# Mutating a minibinder against a DUF6916 protein

The target is a DUF6916 domain-containing protein from Alphaproteobacteria.

Target sequence: MTQEENEMKTIADLKHDDFSVLIGETFDIGPHQAKLAKVELGPETPDEFRQQFSLTFDCPEGFAGDHNTYALSHEKIGTHAVFMSKVMGSGNKPSLQIIFG

Starting binder: MSAEEAMDKLVKNIDEFAKSGRPWAVQKSIEQAEHILEEYKNDPTYEKAKAKYDAAIQRLQNQ

Modelled complex:
């Protein structure tokens, strides 16, 4: 894989299928790490439009991050600047959520 | 991040998703914004954040 091939993938090119296969894997989120826990899919859309979806990441106990724009990184998707909202996850551990339109 | 700063990001997302015809993402972003308002109701910038949220909702209603 070349540098030019990797640079053709942008946040707008990512689809829910790119993430569904990665459920359970750890992503870098800025200086933090969190496990991808859920991919929620929006309604079916015509083929010419990316289907809307959201991602929920389970954060480790003691997570100190907040709502922010983070560099989301994984070997299979590259690195993308995305706004992530902090929400309360299970067991009083926070989760981070991204919405893809 | 302050309530106002977080709301700036969410309102940008709301406006962009609405412009792109992405109503599910608009609704999910509104839910995040409402969570921000509840979580940050004692933040010094709360009233500024609320005003930005209200303006974004008004823009959606006036389309």
């Amino acid at each position: 894989m070349t540098q030019e091939e990797n640079e053709m993938k942008t946040i707008a090119d990512l689809k829910h299928d790119d993430f569904s296969v990665l459920i359970g894997e750890t992503f870098d989120i800025g200086p933090h790490q969190a496990k991808l826990a859920k991919v929620e899919l929006g309604p079916e859309t015509p083929d010419e439009f990316r289907q809307q979806f959201s991602l929920t990441f389970d954060c480790p106990e003691g997570f100190a991050g907040d709502h922010n724009t983070y560099a989301l990184s994984h070997e299979k998707i590259g690195t993308h600047a995305v706004f992530m909202s902090k929400v309360m996850g299970s067991g009083n551990k926070p989760s981070l959520q991204i919405i893809f339109g | 991040m302050s309530a106002e700063e977080a709301m700036d990001k969410l309102v940008k997302n709301i406006d962009e998703f609405a412009k792109s015809g992405r109503p599910w993402a608009v609704q999910k972003s509104i839910e995040q914004a409402e969570h921000i308002l509840e979580e940050y109701k004692n933040d010094p910038t709360y009233e500024k954040a609320k005003a930005k949220y209200d303006a974004a909702i008004q823009r959606l209603q006036n389309q």

All structures and binding effects here are computed, not measured.

## Lysine 28 to serine

Here's the takeaway for serine 28: predicted binding deteriorates sharply. In the starting design, our first parent, Lys28 on helix 2 forms a salt bridge with target Glu40 and lies against target Ile99. The variant has no reliable placement, plausibly because short, neutral serine can do neither job.

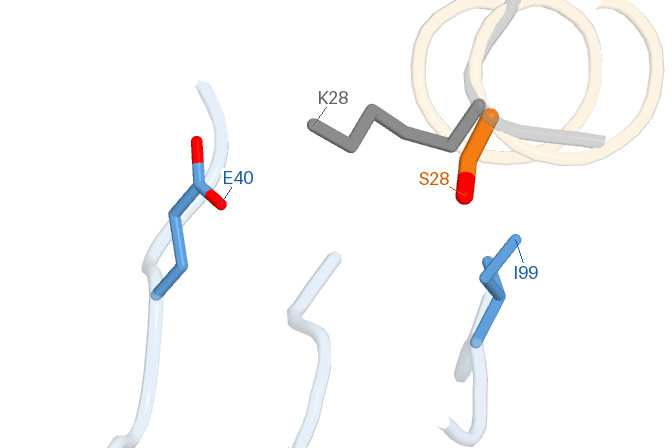
Lysine 28 to serine on the parent's pose, with the old side chain gray, the new one orange, and target Glu40 and Ile99 blue. Dashes in these pictures mark polar contacts in a single prediction; the description keeps to bonds found in a majority of the models.

## Tyrosine 40 to lysine

With lysine 40, the binder's predicted affinity moves upward. Tyr40, on helix 2, hydrogen-bonds to target Asp66 and touches target His67. Lysine trades these contacts for a salt bridge with Asp66, and that charge pairing may explain the gain. This variant becomes the parent.

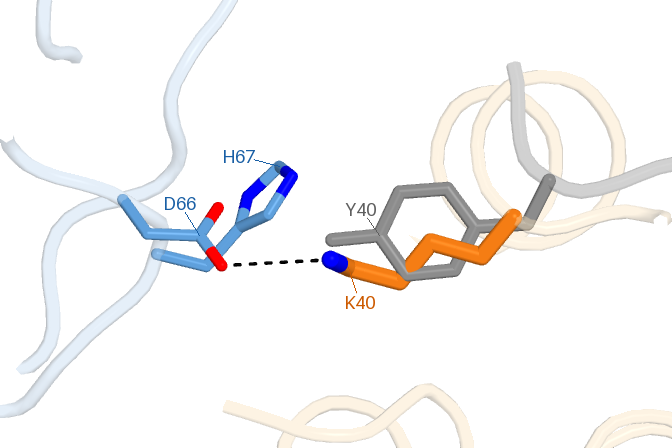
Tyrosine 40 to lysine, beside target Asp66 and His67.

## Lysine 12 to glutamate, arginine 22 to methionine, tryptophan 24 to tyrosine

The short version for these three mutations: predicted binding is much worse. Binder Lys12 has no steady contact, but loop residue Arg22 hydrogen-bonds to the target's Arg50 backbone, and Trp24 on helix 2 covers a patch including target Gly42, Pro43 and Phe53. No convincing complex emerges, and no single mutation can be blamed.

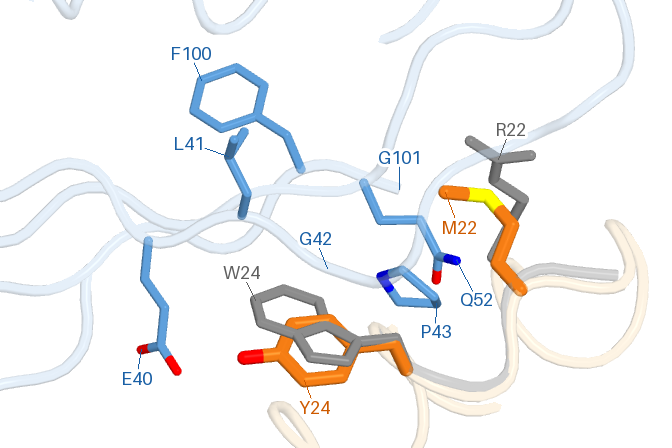
Tryptophan 24 to tyrosine and arginine 22 to methionine on the parent's pose, near target Pro43 and Gln52.

## Glutamine 32 to aspartate, glutamate 39 to alanine

Next to the parent, this double variant is predicted to bind far worse. On helix 2, Gln32 hydrogen-bonds to target Gln97 and touches target Ile99, while Glu39 pairs with target Lys86 and His67. Placement becomes uncertain, perhaps from putting charge beside nonpolar Ile99, losing the glutamate's interactions, or both.

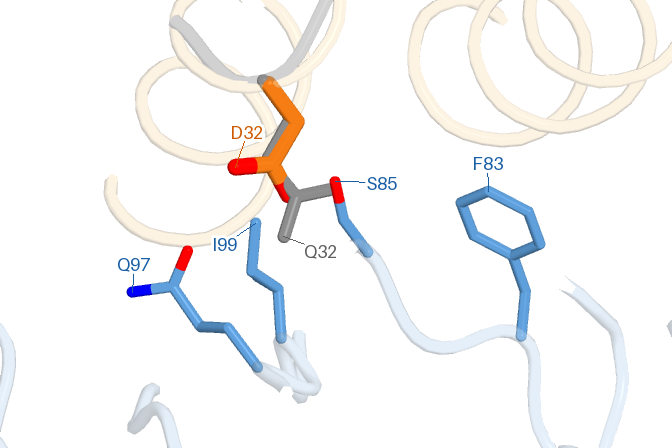
Glutamine 32 to aspartate on the parent's pose, near target Gln97 and Ile99.

## Methionine 1 to glutamine

Per the model, binding with glutamine 1 falls far below the parent's. The binder's terminal Met1 rests against target His67 and Asn68, its backbone hydrogen-bonding to target Asp66. The variant has no dependable pose, and these contacts don't explain so large a drop.

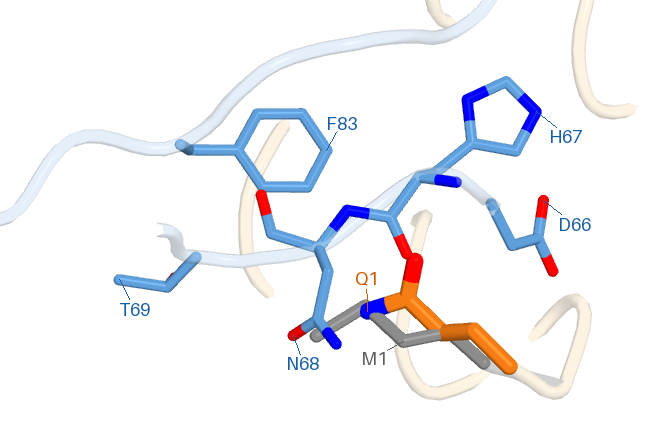
Methionine 1 to glutamine on the parent's pose, near target His67 and Asn68.

## Arginine 22 to proline

With proline 22, predicted binding is much worse. From the binder's loop, Arg22 reaches target Gln52, Gly101 and the Arg50 backbone. Proline lacks that reach and restricts the backbone, either of which could explain why no clear binding mode appears.

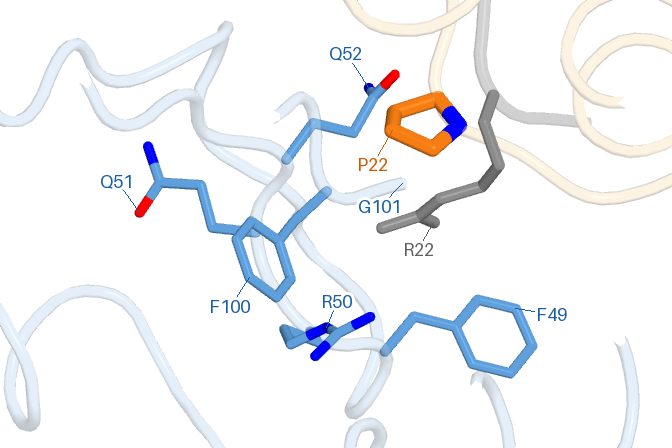
Arginine 22 to proline on the parent's pose, near target Arg50 and Gln52.

## Lysine 28 to valine

The takeaway for valine 28: modelled binding deteriorates badly. Valine is nonpolar, like the stretch of lysine that meets target Ile99, but offers target Glu40 no charge. The lack of a reliable pose suggests hydrophobicity alone is insufficient.

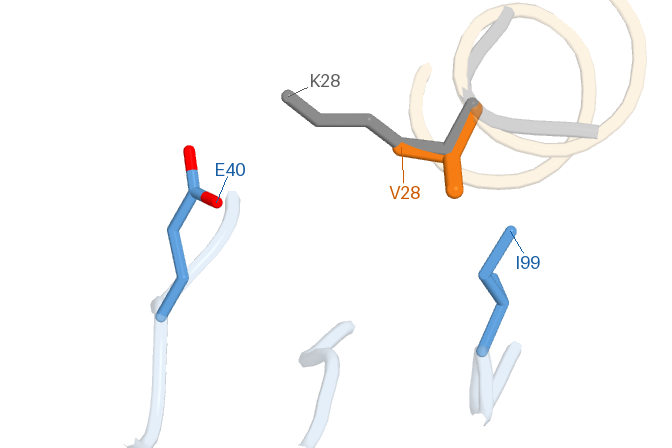
Lysine 28 to valine on the parent's pose, near target Glu40 and Ile99.

## Methionine 1 to glutamine, histidine 35 to serine

Under this pair, predicted affinity moves steeply downward. His35, on helix 2, only grazes target His67, Lys86 and Val87. The variant cannot be placed with confidence, but neither can glutamine 1 alone, so serine's effect is unclear.

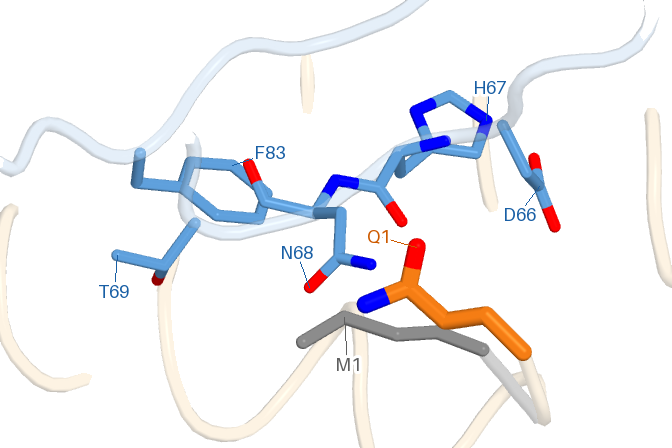
Methionine 1 to glutamine on the parent's pose, near target Asp66 and His67.

## Arginine 22 to methionine, tryptophan 24 to tyrosine

The short version for this pair: predicted binding is far worse. Even with binder Lys12 intact, no trustworthy pose emerges. Methionine lacks arginine's side-chain hydrogen-bond donors, and tyrosine offers less ring surface to the patch around target Pro43. Either loss could matter.

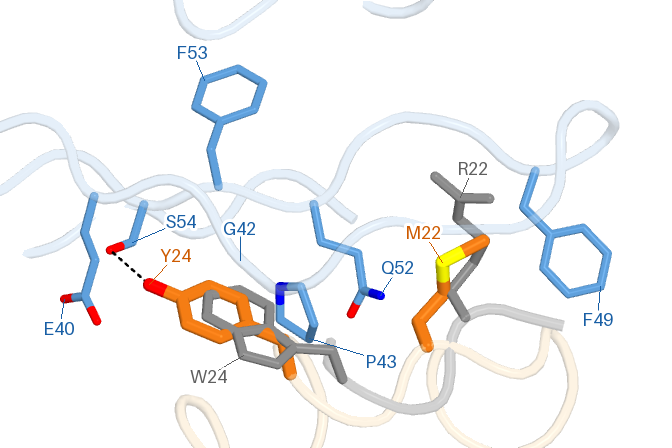
Tryptophan 24 to tyrosine and arginine 22 to methionine, near target Pro43, Gln52 and Phe53.

## Lysine 28 to phenylalanine

Next to the parent, the phenylalanine 28 variant is expected to bind far worse. A ring could in principle cover target Ile99, but it cannot replace the salt bridge to target Glu40. The binder's placement is unresolved.

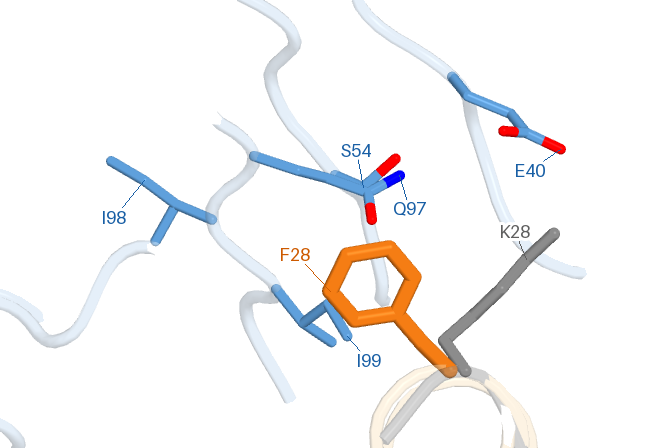
Lysine 28 to phenylalanine on the parent's pose, near target Glu40 and Ile99.

## Lysine 28 to tyrosine

Per the model, binding with tyrosine 28 drops steeply from the parent's. Its hydroxyl could hydrogen-bond to target Glu40, yet no credible complex forms. A rigid, neutral donor seems a poor substitute for flexible, charged lysine.

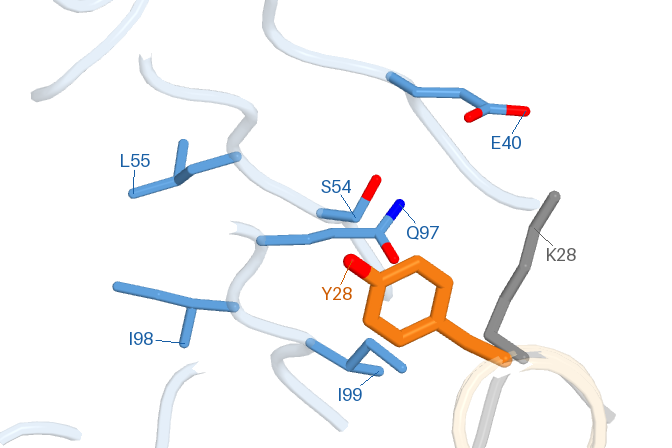
Lysine 28 to tyrosine on the parent's pose, near target Glu40, Ser54 and Ile99.

## Alanine 6 to glycine, lysine 12 to asparagine

Under these helix 1 mutations, computed binding is much worse. Binder Ala6 just brushes target His67 and Phe83, and neither new residue makes steady contact. Binder Met1 also loses target His67, and binder Trp24 loses target Leu41. Both replacements favor helices less, so the damage may be indirect.

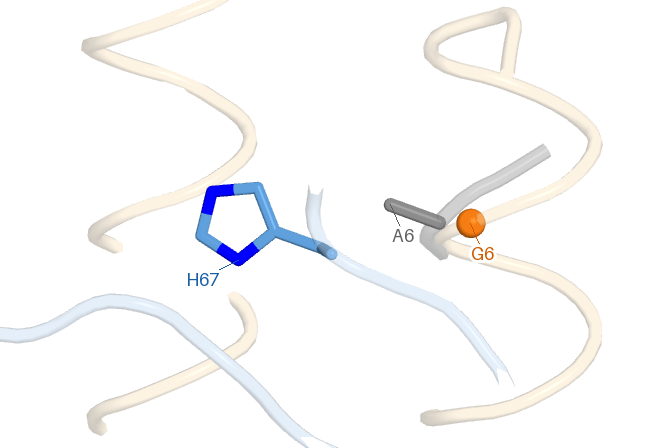
Alanine 6 to glycine, beside target His67.

## Lysine 9 to histidine, isoleucine 36 to alanine

Here's the takeaway for this pair: predicted binding improves. On helix 1, His9 sits against target Phe83, as lysine does. On helix 2, Ala36 only skims target His67, where isoleucine makes fuller contact. Better ring packing or reduced crowding could be responsible, though neither mutation is tested alone. Both pass into the new parent.

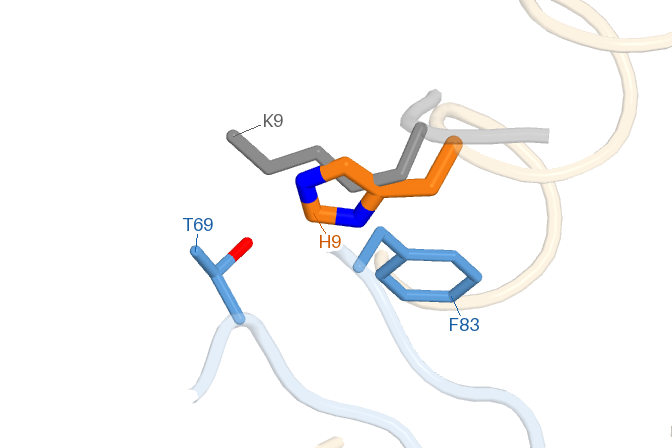
Lysine 9 to histidine, beside target Thr69 and Phe83.

## Lysine 40 to tyrosine

With tyrosine 40 restored, predicted affinity moves sharply downward. The ring touches target His67, but the salt bridge to target Asp66 disappears, as does the one between binder Glu39 and target Lys86. Those lost charge pairs probably account for the drop.

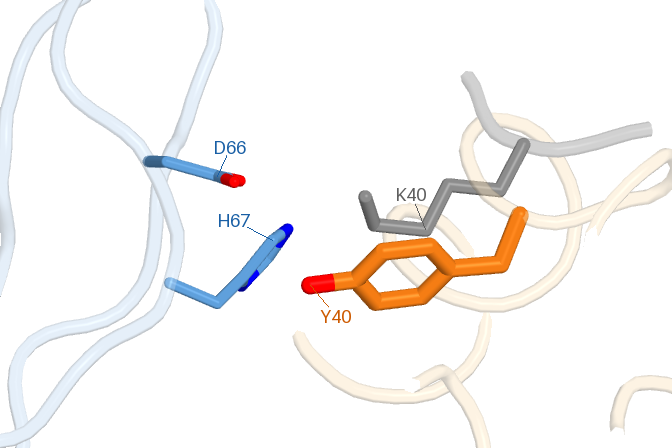
Lysine 40 to tyrosine, beside target Asp66 and His67.

## Methionine 1 to glutamine, serine 20 to lysine, lysine 40 to tyrosine

The short version for this trio: predicted binding is better. Binder Gln1 gives up target Asn68 but hydrogen-bonds to the target's His67 backbone. On helix 1, where Ser20 has no steady contact, the longer Lys20 hydrogen-bonds to the backbone of target Gly101. Binder Tyr40 again trades its salt bridge for contact with His67, and binder Asn13 now meets target Phe83.

The mutations at 1 and 40 each fare badly alone, so it is tempting to credit Lys20, but no variant isolates it. All three carry forward as the parent.

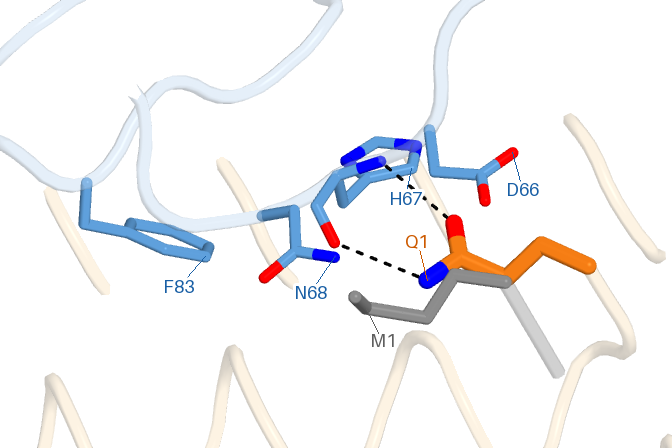
Methionine 1 to glutamine, beside target Asp66 and His67.

## Glutamine 1 to methionine, histidine 35 to asparagine

Next to the parent, this double variant is predicted to bind worse. Binder Met1 regains target Asn68 but lacks the hydrogen bond to target His67. Binder Asn35 swaps histidine's packing against target Val87 for a hydrogen bond to the target's Lys86 backbone, while binder Glu39 loses its salt bridge. The losses apparently outweigh the gains.

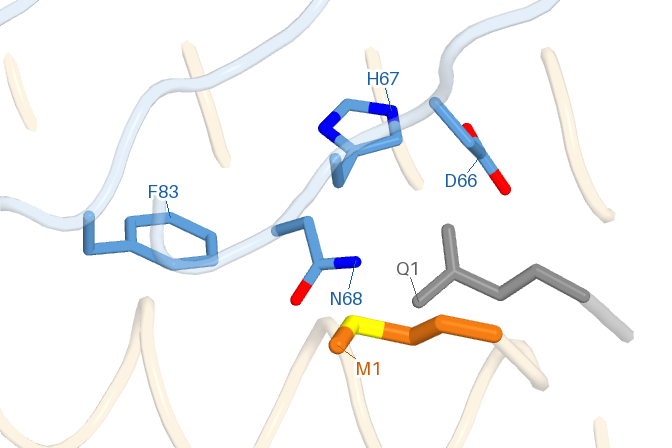
Glutamine 1 to methionine, beside target His67 and Asn68.

## Alanine 36 to valine

Per the model, binding with valine 36 sinks far below the parent's. Valine makes fuller contact with target His67, but binder Gln1 stops packing there and binder Asn13 leaves target Phe83. A branched side chain may crowd this spot or suit the helix less, consistent with the gain when isoleucine is replaced.

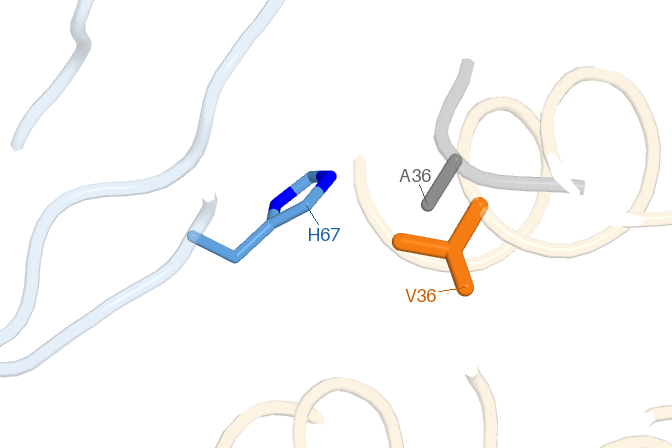
Alanine 36 to valine, beside target His67.

## Histidine 9 to lysine, arginine 22 to alanine, glutamate 39 to aspartate

Under these three mutations, predicted binding is far worse, with no reliable pose. Alanine probably cannot reach target Gln52 and Gly101 as arginine does, aspartate may fall short of target His67 and Lys86, and lysine removes the ring beside target Phe83. Their effects cannot be separated.

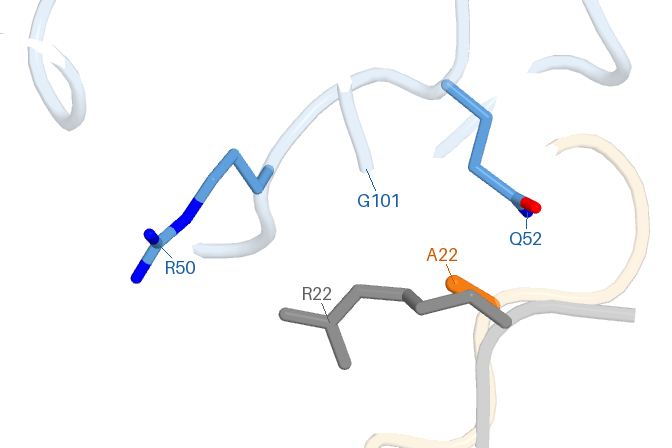
Arginine 22 to alanine on the parent's pose, near target Gln52 and Gly101.

## What this target wants

The best design is the variant combining Gln1, His9, Lys20 and Ala36 with the original Tyr40. It has a confidently modelled interface and is predicted to bind far better than the start.

Final binder: QSAEEAMDHLVKNIDEFAKKGRPWAVQKSIEQAEHALEEYKNDPTYEKAKAKYDAAIQRLQNQ

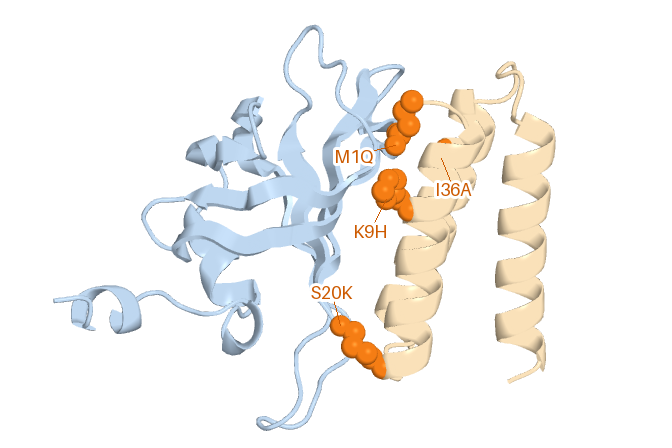
The final complex, with the target pale blue, the binder pale orange, and side chains that differ from the start as orange spheres.

The predictions most clearly favor a long, positive side chain at binder position 28, spanning target Ile99 and Glu40. Small, branched and aromatic replacements all fare badly. The predictions also favor keeping the binder's far-reaching Arg22, broad Trp24 ring, neutral hydrogen-bonding Gln32 and acidic Glu39, though that evidence comes mostly from combined mutations.

In the favored design, binder His9, Leu10 and Asn13 pack around target Phe83, binder Phe17 covers target Ile99, and binder Lys20 donates a hydrogen bond to target Gly101. Near target His67, the predictions prefer a small residue at binder position 36. Positions 1 and 40 depend on context: methionine and lysine win as single comparisons, while glutamine and tyrosine do well together alongside Lys20.

The predictions argue against removing the charge at binder position 28, putting proline at 22, adding branched bulk at 36 and, more tentatively, weakening helix 1.